Target, an isochorismatase family protein from Bacteroidota: MHKSVAPTGPEKVITKNNPNSFRETELMDYLKENNISNLVITGMMTDVCVAATTRAAMDLGFENTIISDAVTTRNRELHGKSLPANRVTETYLAGLNVLGGLYSKVESTEDFLK

Starting binder, a 65-residue minibinder: QNSVFVQGGSEEDLEAILAEDEEEDEGLSEDEREYRREARRPFRIYRLLSKAKTPKAVLFLYFKQ

Backbone model:
């Protein structure tokens, strides 16, 4: 394993086979065992497993915060229209933040750490 | 602090994407190189947030492709 990506300290590693990180994994059991009800979400892809996991987590009773500068995705295309990755991210984060943040709050790293 | 790394796909491919070693980018399309550059920032932020003391769990999510 390349040193820059090796786990540092007590990190839980979960393997999944679906975009929804809860589906057929130990994630729910782990979070409940550790009395966690609030999730801070980072990673990729914004429009795939970030979106799927965020929505599943809300349905399961978790409160979410997505860190807006800590998610990313790929360039997309649909019906001949090219969609740059940053626009895809903006759009999905806006959609995940609707309903007064029901699915998730969306905060920058800077605001989260204040 | 509960940090959770949730990954789907090859561990070797993920290490190549997240590594700060630009040699791993050789031979890739410009689109893939840009994606890898952009993917490294979320990982750095995840590591930063993992050091903060909070009752929340900090998750890093990855799924192949």
């Amino acid at each position: 394993m390349h040193k820059s990506v090796a786990p540092t300290g007590p990190e839980k590693v979960i393997t999944k086979n679906n975009p929804n990180s809860f589906r057929e994994t130990e994630l729910m059991d782990y979070l409940k065992e550790n009395n966690i009800s609030n999730l801070v979400i980072t990673g990729m892809m914004t429009d795939v497993c970030v979106a799927a996991t965020t929505r599943a987590a809300m349905d399961l009773g978790f409160e979410n915060t997505i860190i807006s500068d800590a998610v990313t995705t790929r360039n997309r295309e649909l019906h001949g229209k090219s969609l740059p990755a940053n626009r895809v991210t903006e759009t999905y984060l806006a959609g995940l933040n609707v309903l007064g943040g029901l699915y998730s709050k969306v905060e920058s790293t800077e605001d989260f750490l204040k | 602090q509960n940090s959770v790394f949730v990954q789907g796909g090859s561990e070797e491919d993920l290490e190549a994407i997240l590594a700060e070693d630009e040699e791993e980018d050789e031979g890739l399309s410009e689109d893939e190189r840009e994606y890898r550059r952009e993917a490294r920032r979320p990982f750095r932020i995840y590591r930063l947030l993992s050091k903060a003391k909070t009752p929340k769990a900090v998750l890093f999510l990855y799924f192949k492709q």

The site centres on two target strands, E11–K16 and N38–T42, which pair with the binder's first and second strands respectively. The binder's second helix lies across target M44, the D69–N75 loop and the helix carrying F112 and L113. All structures and binding outcomes here are computational estimates, and none has been measured. Each step modifies the parent, meaning the best design so far.

Step 1 combines N2L and K56A, and the variant shows better predicted binding. On the binder's first strand, N2 hydrogen-bonds to target Y30 and touches I36, whereas leucine packs against Y30, N34 and I36. In a binder loop, K56 lies against target N38, V40 and F112, close to the like charge of K105. Alanine keeps only the N38 contact but removes that charge. Either change could be responsible, and both go into the new parent.

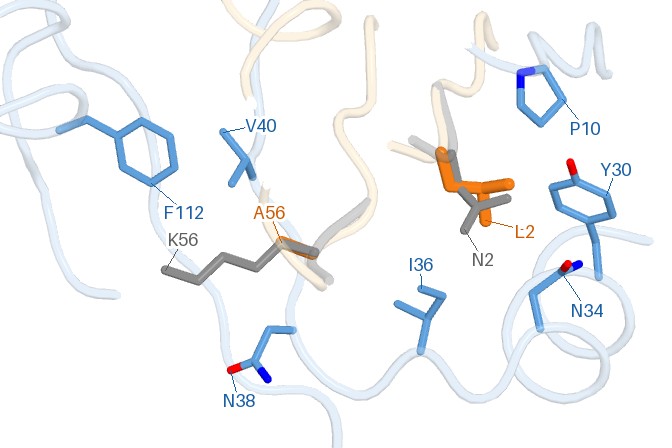
N2L and K56A near target Y30, I36, N38 and F112, with old side chains gray, new ones orange and target residues blue. Each close-up shows one of several predicted models, with close polar atoms joined by dashes; the text counts only contacts that most of the models share.

Step 2 pairs L2V with E20Q, which presumably leaves binding on par with the parent. The shorter valine still reaches target N34 and I36 but loses Y30, while binder loop position 20 has no lasting contact with either side chain. The parent stays.

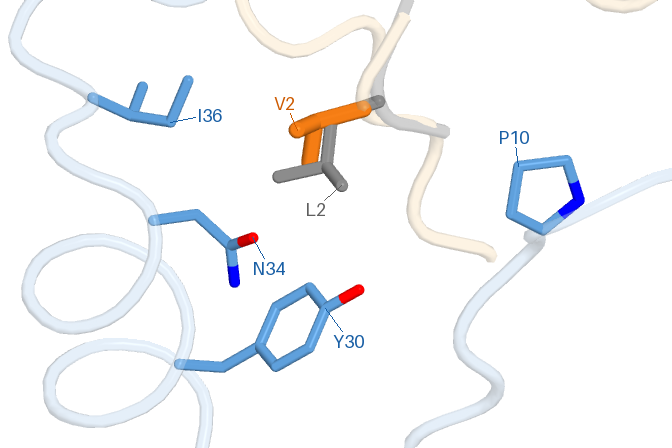
L2V beside target P10, Y30, N34 and I36.

Step 3 is F5L, and binding probably persists unchanged. Leucine keeps this first-strand position's backbone hydrogen bonds to target K12 and I14, still touches V13 and adds E11. The aromatic ring looks dispensable, but the replacement is not kept.

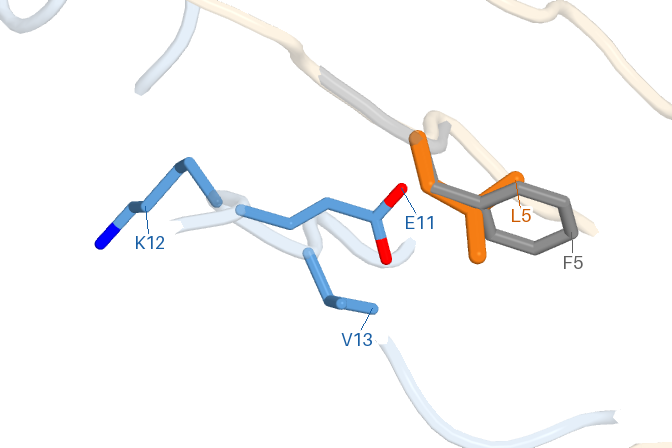
F5L beside target E11, K12 and V13.

Step 4 tries S3Y, and predicted target engagement falls relative to the parent. Serine pairs with the backbone of target K12, whereas tyrosine merely rests against that residue. Its binder neighbours suffer too, with L2 losing target N34 and I36, and V4 losing K12. The bulky ring seems to unseat the start of the strand, so S3 stays.

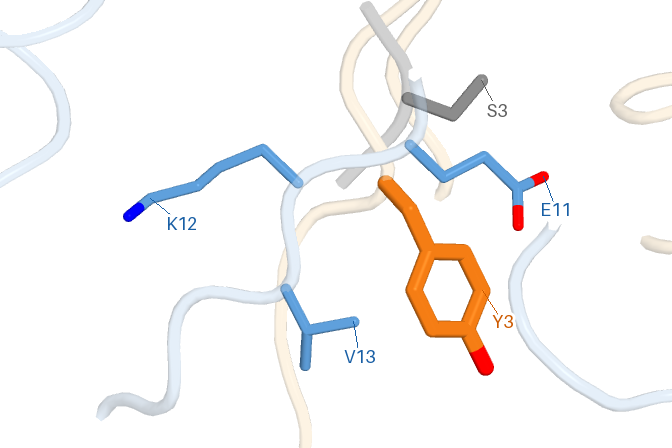
S3Y near target E11, K12 and V13, with the old binder laid onto the new pose.

Step 5 applies L49W, and binding is presumably reduced. From the binder's second helix, leucine sits in a hydrophobic patch of target I67, F112 and L113. Tryptophan keeps these and also reaches V40 and T109, while binder Q7 loses its contacts with target V13 and T15. The larger ring may fit poorly despite touching more, though the contacts do not establish that. It is dropped.

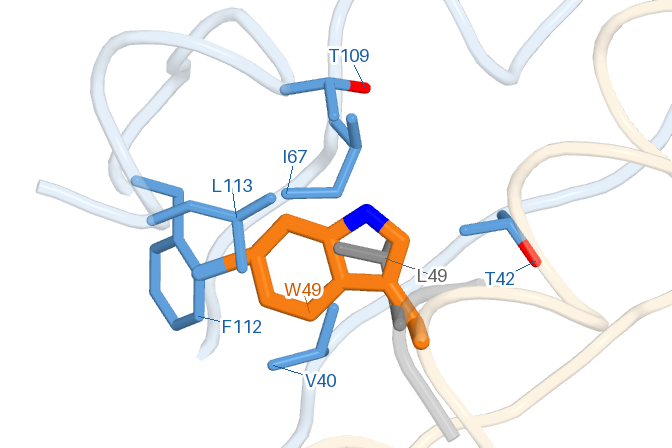
L49W among target V40, I67, T109, F112 and L113.

Step 6 introduces K64E, and the modelled interaction is reinforced. At the end of the binder's second strand, lysine puts a positive charge near target R74. Glutamate forms a salt bridge with that arginine and packs against M45, and binder E32 also gains a salt bridge to R74. Turning repulsion into attraction is the likely explanation, and this variant becomes the parent.

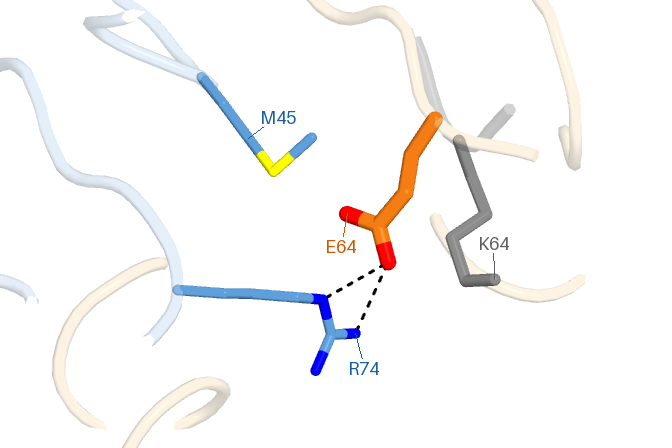
K64E beside target M45 and R74.

Step 7 makes G9F, and the variant shows much poorer predicted binding. Glycine, in the loop after the binder's first strand, only grazes target K16, and phenylalanine does little more than brush K16 and N17. Elsewhere, binder F63 loses its backbone pairing with target M44. The contacts hardly explain so large a drop, but the loop may need a backbone shape that glycine adopts more easily. G9 stays.

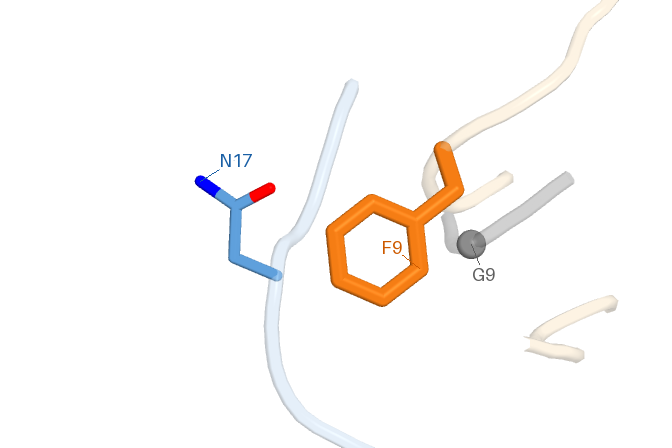
G9F near target N17.

Step 8 is D31E, which presumably puts binding level with the parent. Aspartate on the binder's second helix scarcely reaches target N75, and the longer glutamate hydrogen-bonds to it. That bond apparently adds little, and the parent is unchanged.

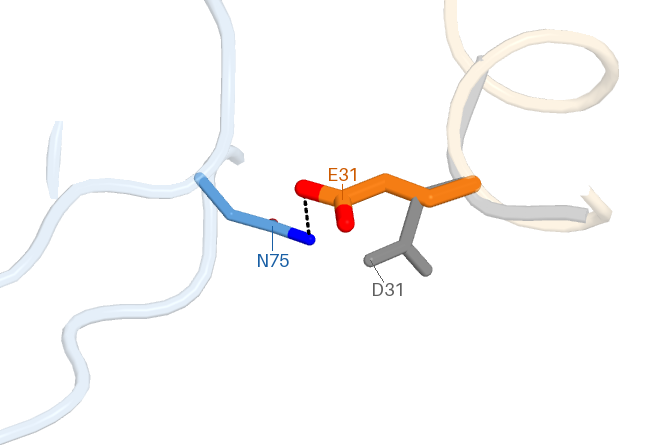
D31E beside target N75.

Step 9 combines T54I and Y62F, and binding probably deteriorates. Binder loop residue T54 has no regular target contact, while isoleucine reaches F112. Position 62, on the second strand, packs against target M44 with or without its hydroxyl. Just beyond it, binder F63 loses its backbone pairing with M44, and E64 loses target M45. The end of the strand may be loosened, but this step cannot say by which replacement. Neither is kept.

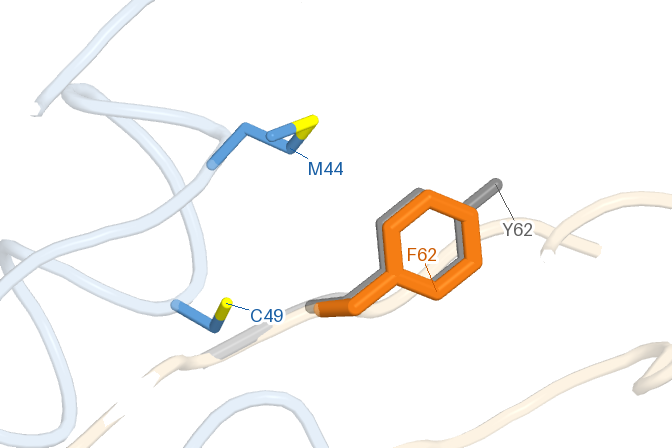
Y62F beside target M44 and C49.

Step 10 brings D31E together with P42A, and predicted engagement improves over the parent. Glutamate hydrogen-bonds to target N75 and packs against it. Within the binder's second helix, P42 touches target M44, A70, V71 and T72, while alanine touches only A70. However, binder Y35 gains target M44 and T72, and binder E38 gains T72.

Since D31E alone makes no predicted difference on this same parent, P42A is the likely contributor, though it may need its partner. Proline lacks the backbone NH that a helix uses for hydrogen bonding, so alanine may let the helix settle better against the target loop. Both replacements carry forward.

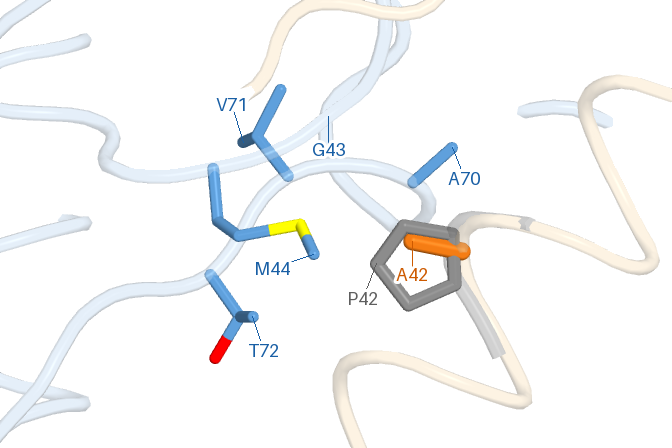
P42A beside target M44, A70, V71 and T72.

Step 11 applies E31L and A56N, and binding is presumably maintained. Leucine touches target N75 but cannot hydrogen-bond to it through its side chain. Asparagine keeps target N38 and restores the V40 contact without bringing back a positive charge. Both positions seem tolerant of these uncharged residues, and the parent stays.

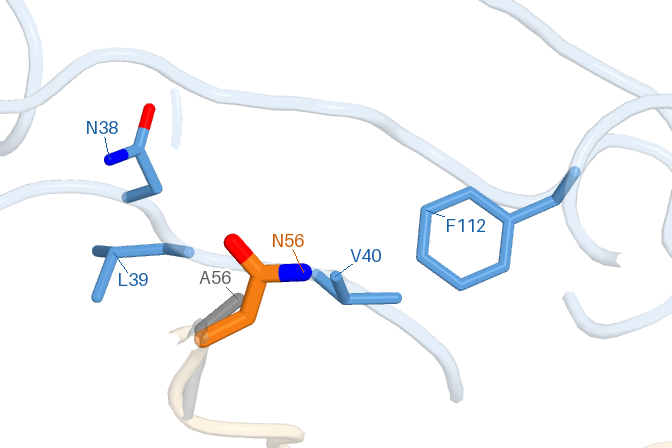
A56N beside target N38, V40 and F112.

Step 12 pairs E20T with E64Q, and the modelled interaction is undermined. Threonine in the binder loop only skims target H2. Glutamine at 64 gives up both the salt bridge to target R74 and the packing on M45, and binder F63 loses its backbone pairing with M44. Given step 6, the missing negative charge is the likelier cause, although E20T is not ruled out. Both are discarded.

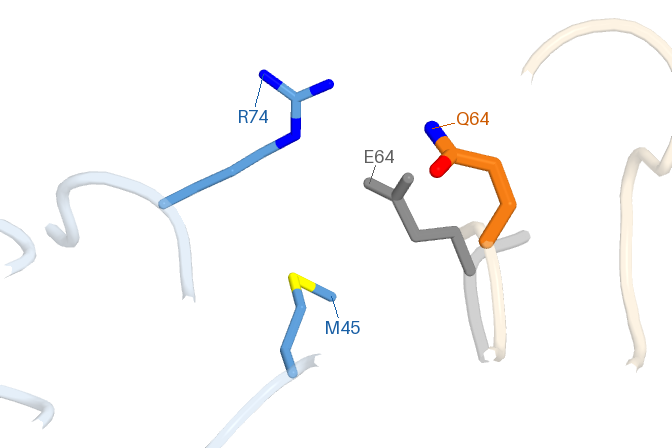
E64Q beside target M45 and R74.

Step 13 is the reversion L2N, and the variant shows unchanged predicted binding. Leucine in this parent touches target P10, Y30, N34 and I36. Asparagine loses P10, keeps N34 and I36, and hydrogen-bonds to Y30. Polar and hydrophobic side chains both appear to serve, which hints that K56A matters more in step 1, although the background now differs. L2 is retained.

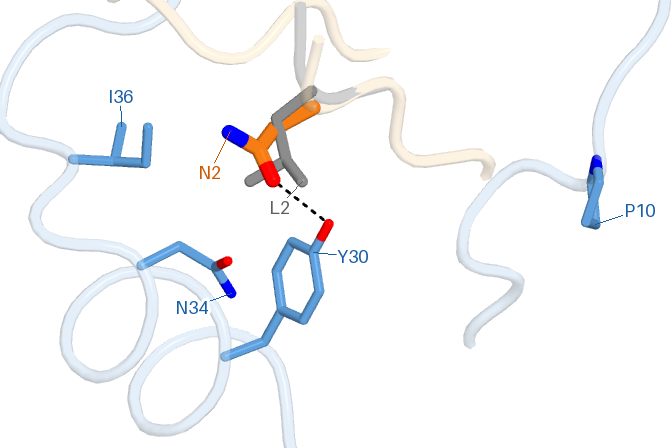
L2N beside target P10, Y30, N34 and I36.

Step 14 combines S3A and E31D, presumably leaving the binder on par with the parent. Alanine loses the backbone bond to target P10 but keeps the E11 contact and the K12 pairing that tyrosine disrupts. Aspartate still hydrogen-bonds to target N75. Small size thus seems more important at position 3 than a hydroxyl. Neither replacement is adopted.

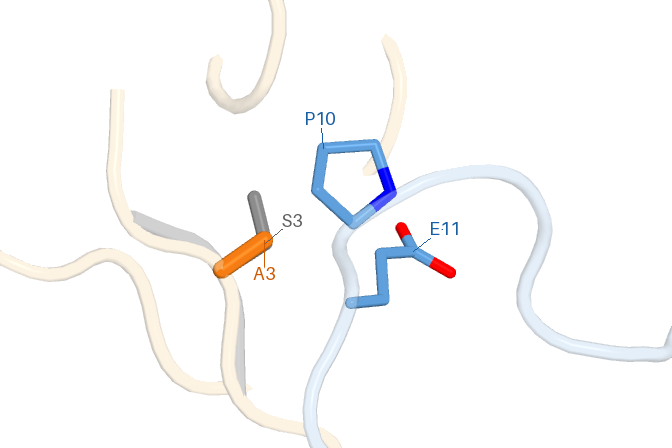
S3A beside target P10 and E11.

Step 15 tries E31K with E32A, and binding probably holds steady. On the binder's second helix, lysine touches target N75 without a hydrogen bond, and alanine gives up the salt bridge to R74. Binder E64 is still available to that arginine, which may be why E32 can be spared. The parent stands.

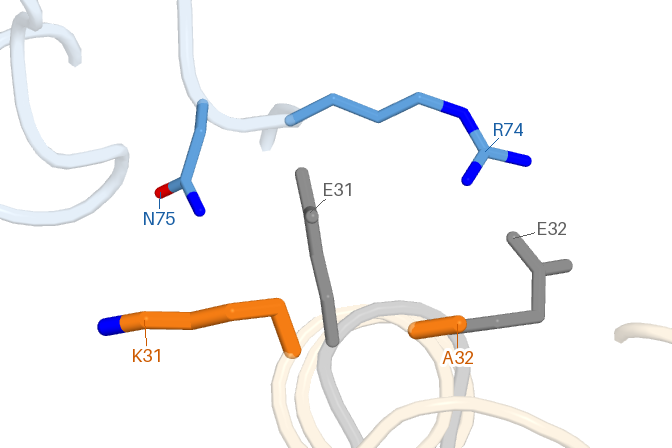
E31K and E32A near target R74 and N75.

Step 16 is F5A, and predicted engagement is comparable to the parent. Even with the ring gone, the backbone hydrogen bonds to target K12 and I14 survive. As with F5L, this suggests that the position works mainly through its backbone. F5 stays.

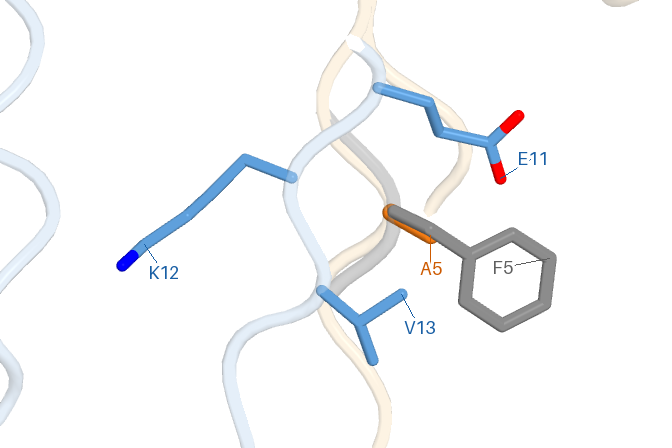
F5A beside target E11, K12 and V13.

Step 17 applies Y62F and F63W, and binding is presumably preserved. Binder position 62 still packs against target M44. Next along the strand, tryptophan keeps target N17, N18, P19 and C49, trades K16 for V48, and retains the backbone pairing with M44, so there seems to be room for either ring. The tolerance of Y62F here casts suspicion on T54I in step 9, without isolating it. Neither replacement is taken up.

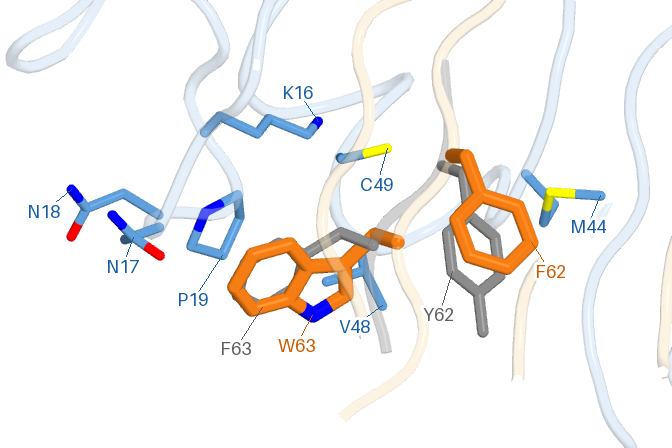
Y62F and F63W among target N17, P19, M44, V48 and C49.

The best design overall comes from step 10 and carries N2L, D31E, P42A, K56A and K64E. Its interface is modelled with confidence, and it is predicted to bind far better than the starting binder.

Final binder: QLSVFVQGGSEEDLEAILAEDEEEDEGLSEEEREYRREARRAFRIYRLLSKAKTPAAVLFLYFEQ

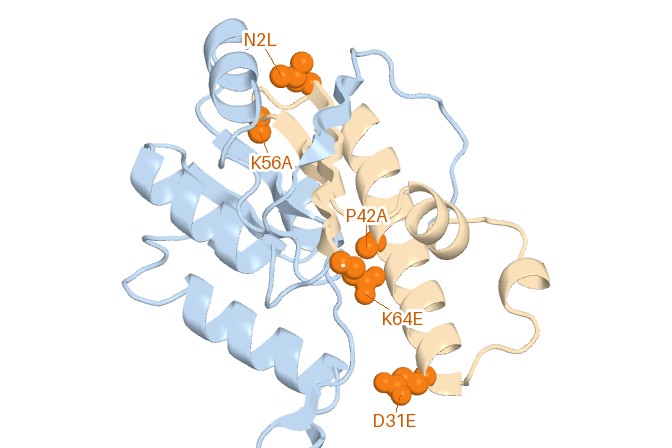
The whole final complex, with the target pale blue, the binder pale orange and side chains that differ from the start as orange spheres.

For this target, the predictions favor a binder that pairs with both strands: binder residues 3–7 along target P10–K16, and 57–63 along N38–M44. They favor a small residue at binder position 3, glycine at 9 and an aromatic ring at 63. Binder L59, F60 and L61 supply hydrophobic packing throughout, as do Y35 and I45 on the helix, though none is varied here. That helix does best with leucine at 49, facing target I67, F112 and L113, and probably with alanine at 42.

The clearest charge preference is for glutamate at binder position 64, opposite target R74. An uncharged residue also looks preferable at 56, near target K105. Binder positions 2, 5, 31 and 32 appear forgiving. The predictions argue against large aromatics at 3, 9 and 49, lysine or probably glutamine at 64 and, more tentatively, proline at 42 and isoleucine at 54.